Designing a nanobody against a Bacteroidota arsenate reductase

The nanobody covered a largely helical surface of arsenate reductase from Bacteroidota, rich in acidic side chains and bordered by loops and a short piece of strand.

Target sequence: MEDKIYHLSTCDTNRKILAEVKPGKKVKQINIKENNISEEDLDYVAEQLGGYEQVFSRKAQKYRKLGLHERELSEQEIKQLILEEYTFLKRPVSIINGKAFAGYTKEMVEGLKAELHAKKK

Starting nanobody: QVQLVESGGGLVQPGGSLRLSCAASGSDFSLASHGWYRQAPGKQRELVAHINKNGRTNYADSVKGRFTISRDNAKNTVYLQMNSLKPEDTAVYYCNEFLLTSGGGGGGGFKLTISWGQGTQVTVSS

Predicted starting complex, target first:
């Protein structure tokens, strides 16, 4: 599994996180506006984190515009939403040494930083 | 066909403890990851705890330090130890299984199969 970070390059929070964790040149940084998360990587991180819900962002404007806040979404529906629209992907999403990380909580950022610098790839 | 059967739910006073069990049959249990989810009336189902096949765990913030997920591969069973229970923990608790396999079939890549139990009620009442 190749080390990579999915991010949004125009997002100030994502830029600050990448500057803090300093992933190095060997880690592939993928701008999700240009290349959304692959189905394979999405399935992998969902398995690791306990569901597509764990990598789903409710902050996108389309979430409310499509009325999604008014009903329960199945895991399959969430998967398809993320694959169709990059703004539904919680960000950043990282796979480092086969371990998945999602979002920008202090716990997730500290875990990502520790994994990036704990041992060589 | 994977079957997941939860047990151990019930009525308990605030501050009490319960241990939930989820017995799996028809499963490649040791190759899968497992989780506990809960749904209170009028709310969306939420993750409580997850354990991957390598033993890495993930918990909702609301249960950290109080709940512990574990599993026993020899018994094909996943557990949730719930301590210091609060009325807010009242919900139906579901276990599930995530199995990630090679896709095959000309597509390549991975395929994620998700199986759910029928749930067990936990009620924390003063």
């Amino acid at each position: 599994m190749e080390d990579k970070i999915y991010h949004l390059s125009t997002c100030d929070t994502n830029r600050k996180i990448l500057a803090e964790v300093k992933p190095g040149k060997k880690v592939k940084q993928i701008n999700i506006k240009e290349n959304n998360i692959s189905e394979e990587d999405l399935d992998y991180v969902a398995e690791q984190l306990g569901g597509y819900e764990q990598v789903f962002s409710r902050k996108a404007q389309k979430y409310r515009k499509l009325g999604l806040h008014e009903r329960e979404l199945s895991e399959q529906e969430i998967k398809q939403l993320i694959l169709e629209e990059y703004t539904f992907l919680k960000r950043p999403v990282s796979i480092i040494n086969g371990k998945a990380f999602a979002g920008y909580t202090k716990e997730m950022v500290e875990g990502l930083k520790a994994e990036l610098h704990a041992k060589k790839k | 066909q994977v079957q997941l059967v939860e047990s151990g739910g019930g009525l308990v006073q605030p501050g009490g403890s319960l241990r939930l069990s989820c017995a799996a049959s028809g499963s490649d249990f040791s190759l899968a990851s497992h989780g506990w989810y809960r749904q209170a009336p009028g709310k969306q189902r939420e993750l409580v705890a997850h354990i991957n096949k390598n033993g890495r765990t993930n918990y909702a913030d609301s249960v950290k330090g109080r709940f512990t997920i574990s599993r026993d591969n020899a018994k094909n069973t996943v557990y949730l130890q719930m301590n210091s229970l609060k009325p807010e923990d009242t919900a139906v608790y579901y276990c599930n299984e995530f199995l990630l396999t090679s896709g095959g079939g000309g597509g390549g890549g991975f395929k994620l199969t998700i199986s759910w139990g029928q749930g067990t009620q936990v009620t924390v009442s003063s």

All structures and binding effects here were computed from modelled interfaces, and none was measured. Numbering runs sequentially along each chain, with no antibody scheme. Each round mutated the template, meaning the best design so far.

1. R56->K in CDR2 had this predicted consequence for complex formation: a large loss. Binder R56 had hydrogen-bonded to the backbone of target A100. The lysine variant could not be placed reliably on the target, so the cause remained uncertain. The starting design stayed as the template.

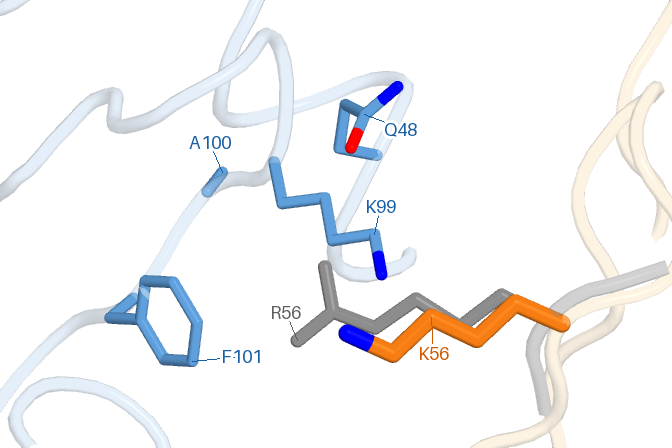
R56->K, laid onto the earlier pose near target Q48, K99, A100 and F101, with the old side chain gray, the new one orange and target residues blue. Throughout, dashed lines are the polar contacts of just the one model drawn; the description keeps to bonds found in a majority of the models.

2. R56->D in CDR2 with F98->R and F110->L in CDR3, compared with the template, produced much tighter predicted binding. Binder D56 traded the bond to target A100 for a salt bridge with K99. Binder F98 had rested on target G50 and G51, whereas R98 lay against E47 and G50, hydrogen-bonded to the G50 backbone and formed a salt bridge with E75. Binder L110 kept contact with target E40 but left M1, and binder N52 gained a hydrogen bond to target Q48. Charge pairing plausibly helped, although this round isolated no single mutation. All three entered the template.

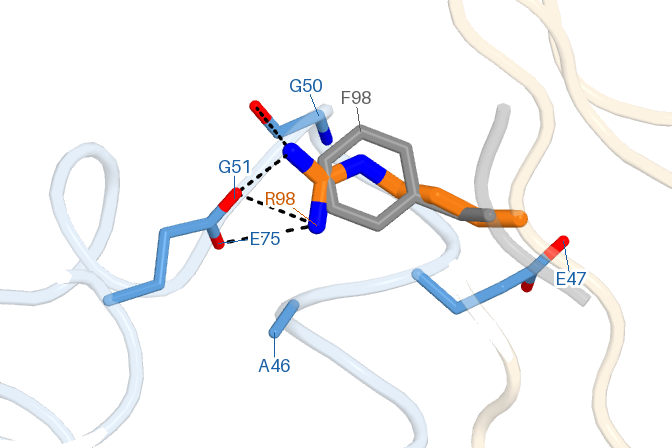
F98->R beside target A46, E47, G50, G51 and E75.

3. G108->A in CDR3 — predicted call: no real difference. The glycine had only grazed target E40, and alanine found no lasting contact, so the added methyl group apparently had little to act on. The template kept G108.

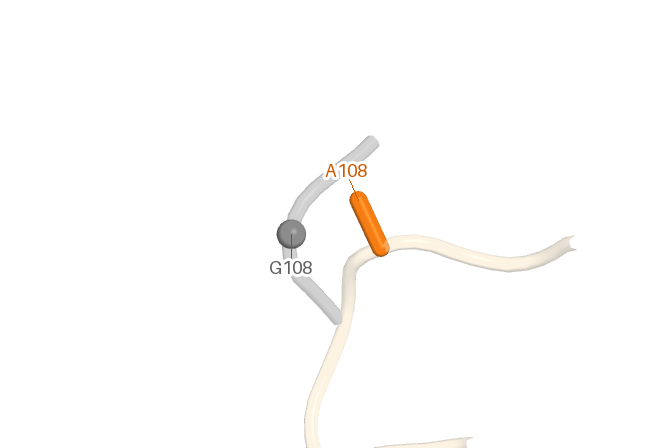
G108->A, with no target residue near enough to draw.

4. For R98->I in CDR3, the predicted consequence for complex formation was a large loss. Isoleucine still lay against target E47 and G50, but its hydrocarbon side chain could supply neither the G50 hydrogen bond nor the E75 salt bridge. A new salt bridge from binder K53 to target E47 did not compensate. R98 stayed.

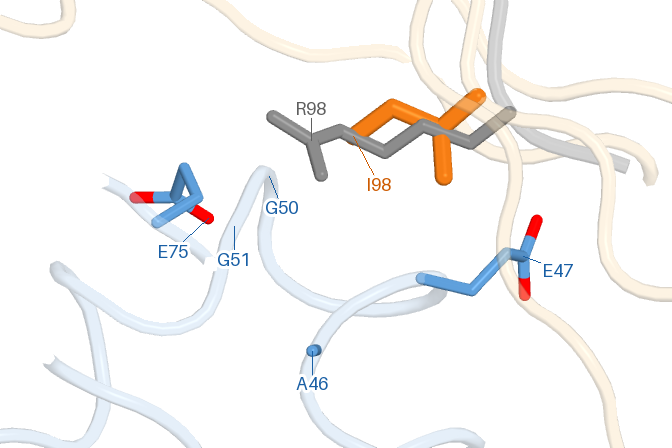
R98->I near target E47, G50 and E75.

5. D56->R in CDR2 with R98->F and L110->Y in CDR3 produced much looser predicted binding than the template. The salt bridges to target K99 and E75 disappeared as binder R56 returned to the target A100 backbone and binder F98 offered only packing. Binder Y110 spread over target M1, E40 and Y44, but its effect could not be separated from the reversions. None was kept.

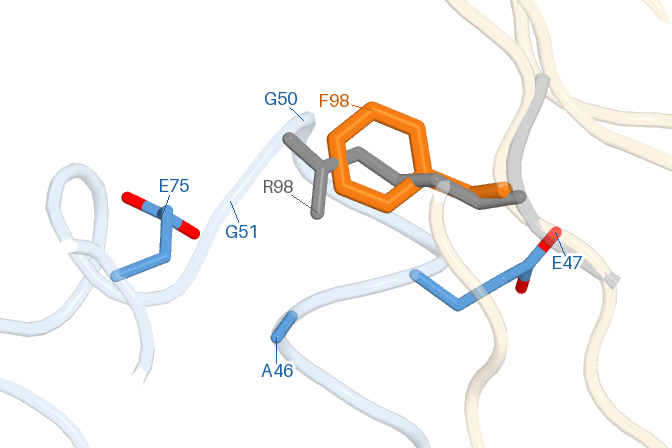
R98->F among target E47, G50, G51 and E75.

6. L110->W in CDR3 — predicted call: better. Leucine had touched only target E40. Tryptophan lay across E40, D43 and Y44 and hydrogen-bonded to the E40 backbone. Its broad ring, which carries a hydrogen-bond donor, probably suited this partly polar helix face. W110 joined the template.

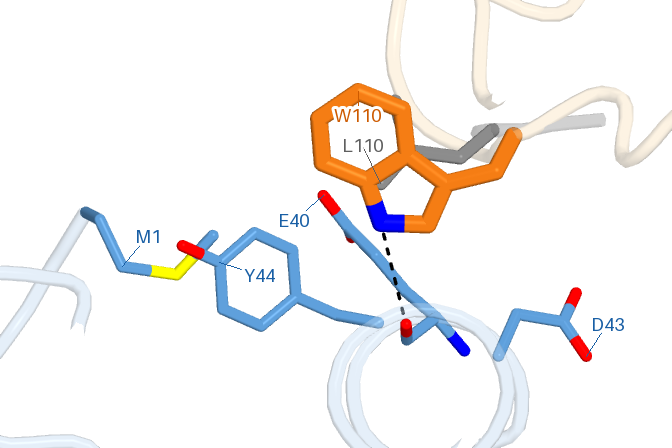
L110->W beside target M1, E40, D43 and Y44.

7. R98->K in CDR3 meant a large predicted loss in complex formation. Lysine preserved the positive charge and the packing against target E47 and G50, yet made neither the G50 hydrogen bond nor the E75 salt bridge. Binder W110 also lost its bond to target E40. Charge alone seemed insufficient without arginine's longer reach and forked set of donors. R98 remained.

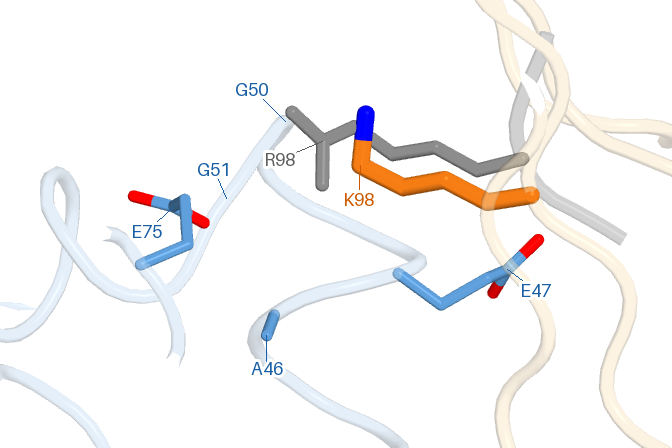
R98->K near target E47, G50 and E75.

8. I114->T in CDR3, compared with the template, produced roughly equivalent predicted binding. Both side chains merely brushed target E75. Binder W110 again lost its bond to target E40, which suggested that this bond did not account for the drop in round 7. I114 was retained.

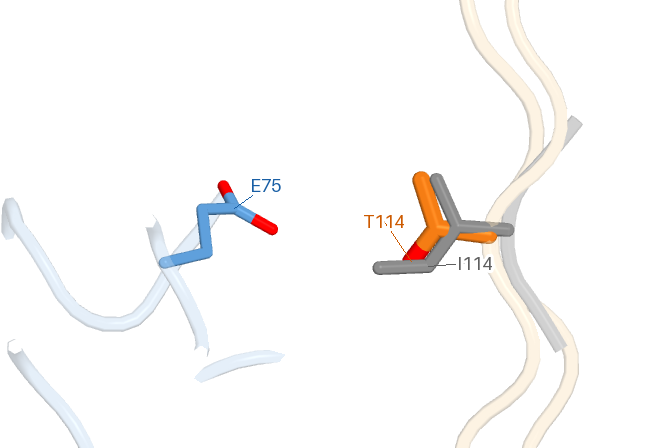
I114->T beside target E75.

9. N52->L in CDR2 — predicted call: worse. Leucine still leaned on target Q48 but lacked the amide that had hydrogen-bonded to it. The salt bridge between binder D56 and target K99 also went, as did the bond from binder S33 to the target E47 backbone, so asparagine may have helped to position its neighbours. N52 stayed.

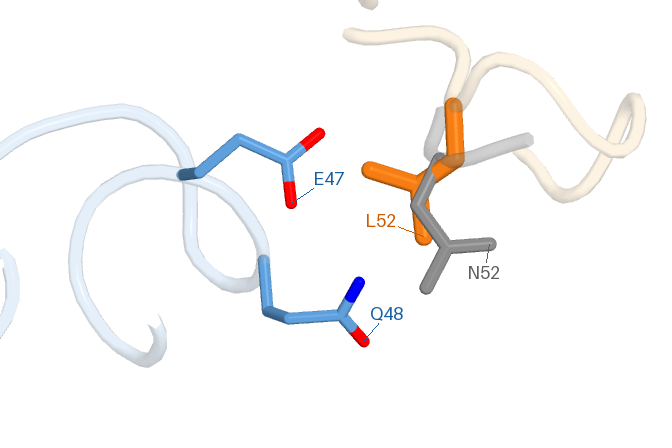
N52->L beside target E47 and Q48.

10. D56->S and N58->P in CDR2, with G109->Y in CDR3, had this predicted consequence for complex formation: a large loss. Serine gave up the salt bridge with target K99. Proline, which has no donor, lost the hydrogen bond to the target L49 backbone. Tyrosine found no stable partner where glycine had skimmed target E40. The cost could not be assigned to any one mutation, and all were discarded.

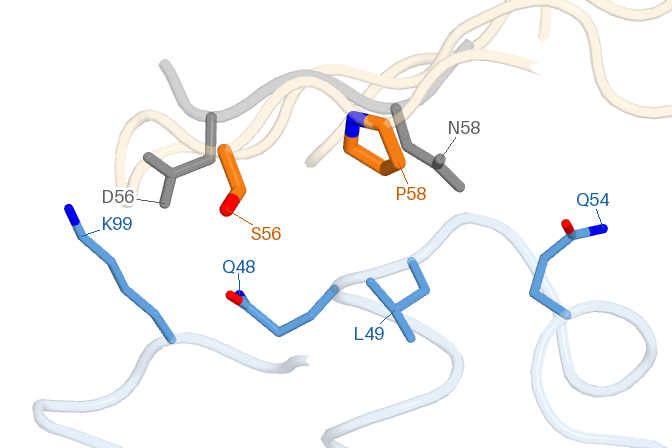
N58->P and D56->S near target Q48, L49, Q54 and K99.

11. L112->R in CDR3 produced much looser predicted binding than the template. Leucine had sat against target E47 and Y52. Arginine hydrogen-bonded to Y52, but left E47 and brought its positive charge close to target K79. Repulsion there may have outweighed the new bond, even on a generally acidic surface. The template was unchanged.

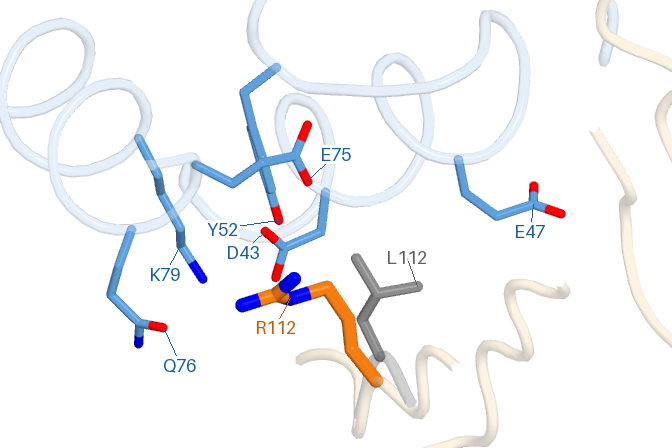
L112->R among target D43, E47, Y52, E75 and K79.

12. L112->V in CDR3 — predicted call: better. Valine settled against target D43 in place of E47 and Y52. A compact, uncharged side chain may have fitted more easily beside the helix, although the contacts alone did not explain the gain. V112 entered the template.

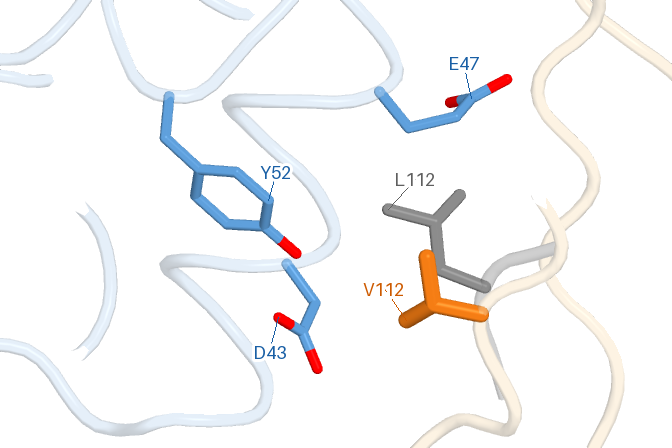
L112->V beside target D43, E47 and Y52.

13. For S33->P in CDR1, the predicted consequence for complex formation was a large loss. Serine had hydrogen-bonded to both the backbone and the side chain of target E47. Proline removed that bonding capacity and may have distorted the loop, but no dependable model of the complex emerged to support either idea. S33 was kept.

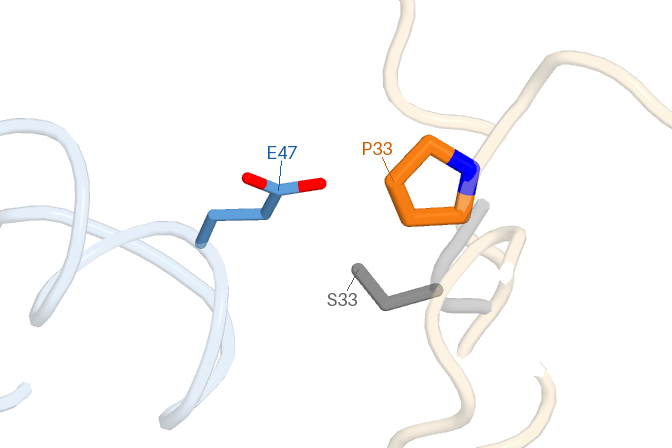
S33->P near target E47.

14. G107->A in CDR3, compared with the template, produced about equivalent predicted binding. Neither residue engaged the target consistently, which probably explained why the extra methyl group mattered so little. G107 remained.

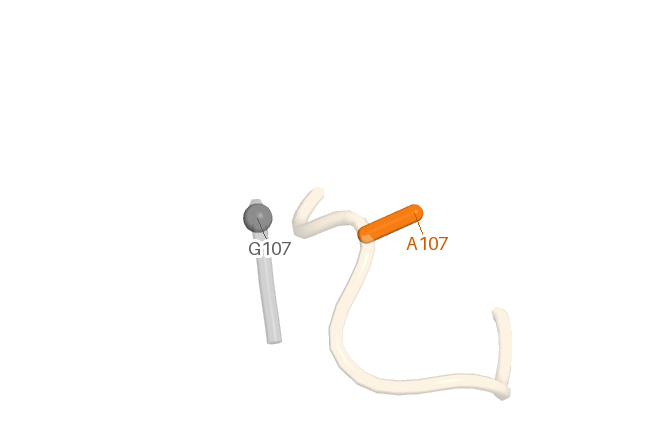
G107->A, with no target residue close enough to show.

15. W110->N in CDR3 — predicted call: worse. In this template, tryptophan had covered target E40 and D43 and bonded to the E40 backbone. Asparagine, though also a donor, held no lasting contact, suggesting that the position depended on size and reach. W110 stayed.

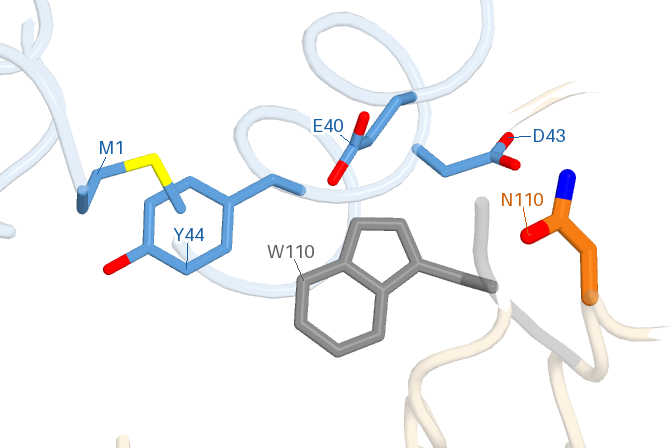
W110->N near target M1, E40, D43 and Y44.

The best design overall came from round 12. It carried R56->D, F98->R, F110->W and L112->V, and was predicted to bind far better than the starting nanobody, with a confidently modelled interface.

Final nanobody: QVQLVESGGGLVQPGGSLRLSCAASGSDFSLASHGWYRQAPGKQRELVAHINKNGDTNYADSVKGRFTISRDNAKNTVYLQMNSLKPEDTAVYYCNERLLTSGGGGGGGWKVTISWGQGTQVTVSS

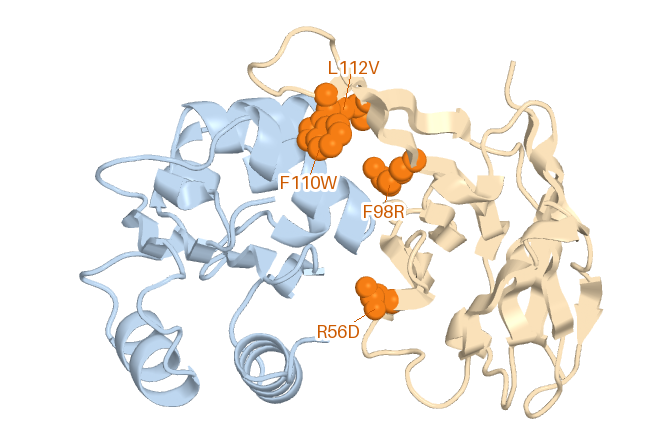
The final complex, with the target pale blue, the binder pale orange and the side chains that differ from the start as orange spheres.

Against this target, the predictions favored polar side chains matched to particular partners. The clearest case was arginine at binder position 98, reaching both target E75 and the G50 backbone. They also favored an amide at binder 52 facing target Q48, and serine over proline at binder 33 facing target E47. Binder D56 opposite target K99 and binder N58 on the target L49 backbone belonged to the preferred design, though neither was tested in isolation. Along the target helix around E40 and D43, the preference was for a large aromatic residue at binder 110 and a small hydrophobic one at 112.

Binder Y37, Q44, L47, H50, K64 and L100 also lined the interface but were never varied, while modest changes at 107, 108 and 114 made little difference. The predictions argued against lysine at binder 56 or 98, a purely hydrocarbon side chain at 52 or 98, a small polar residue at 110, and a positive charge at 112, close to target K79.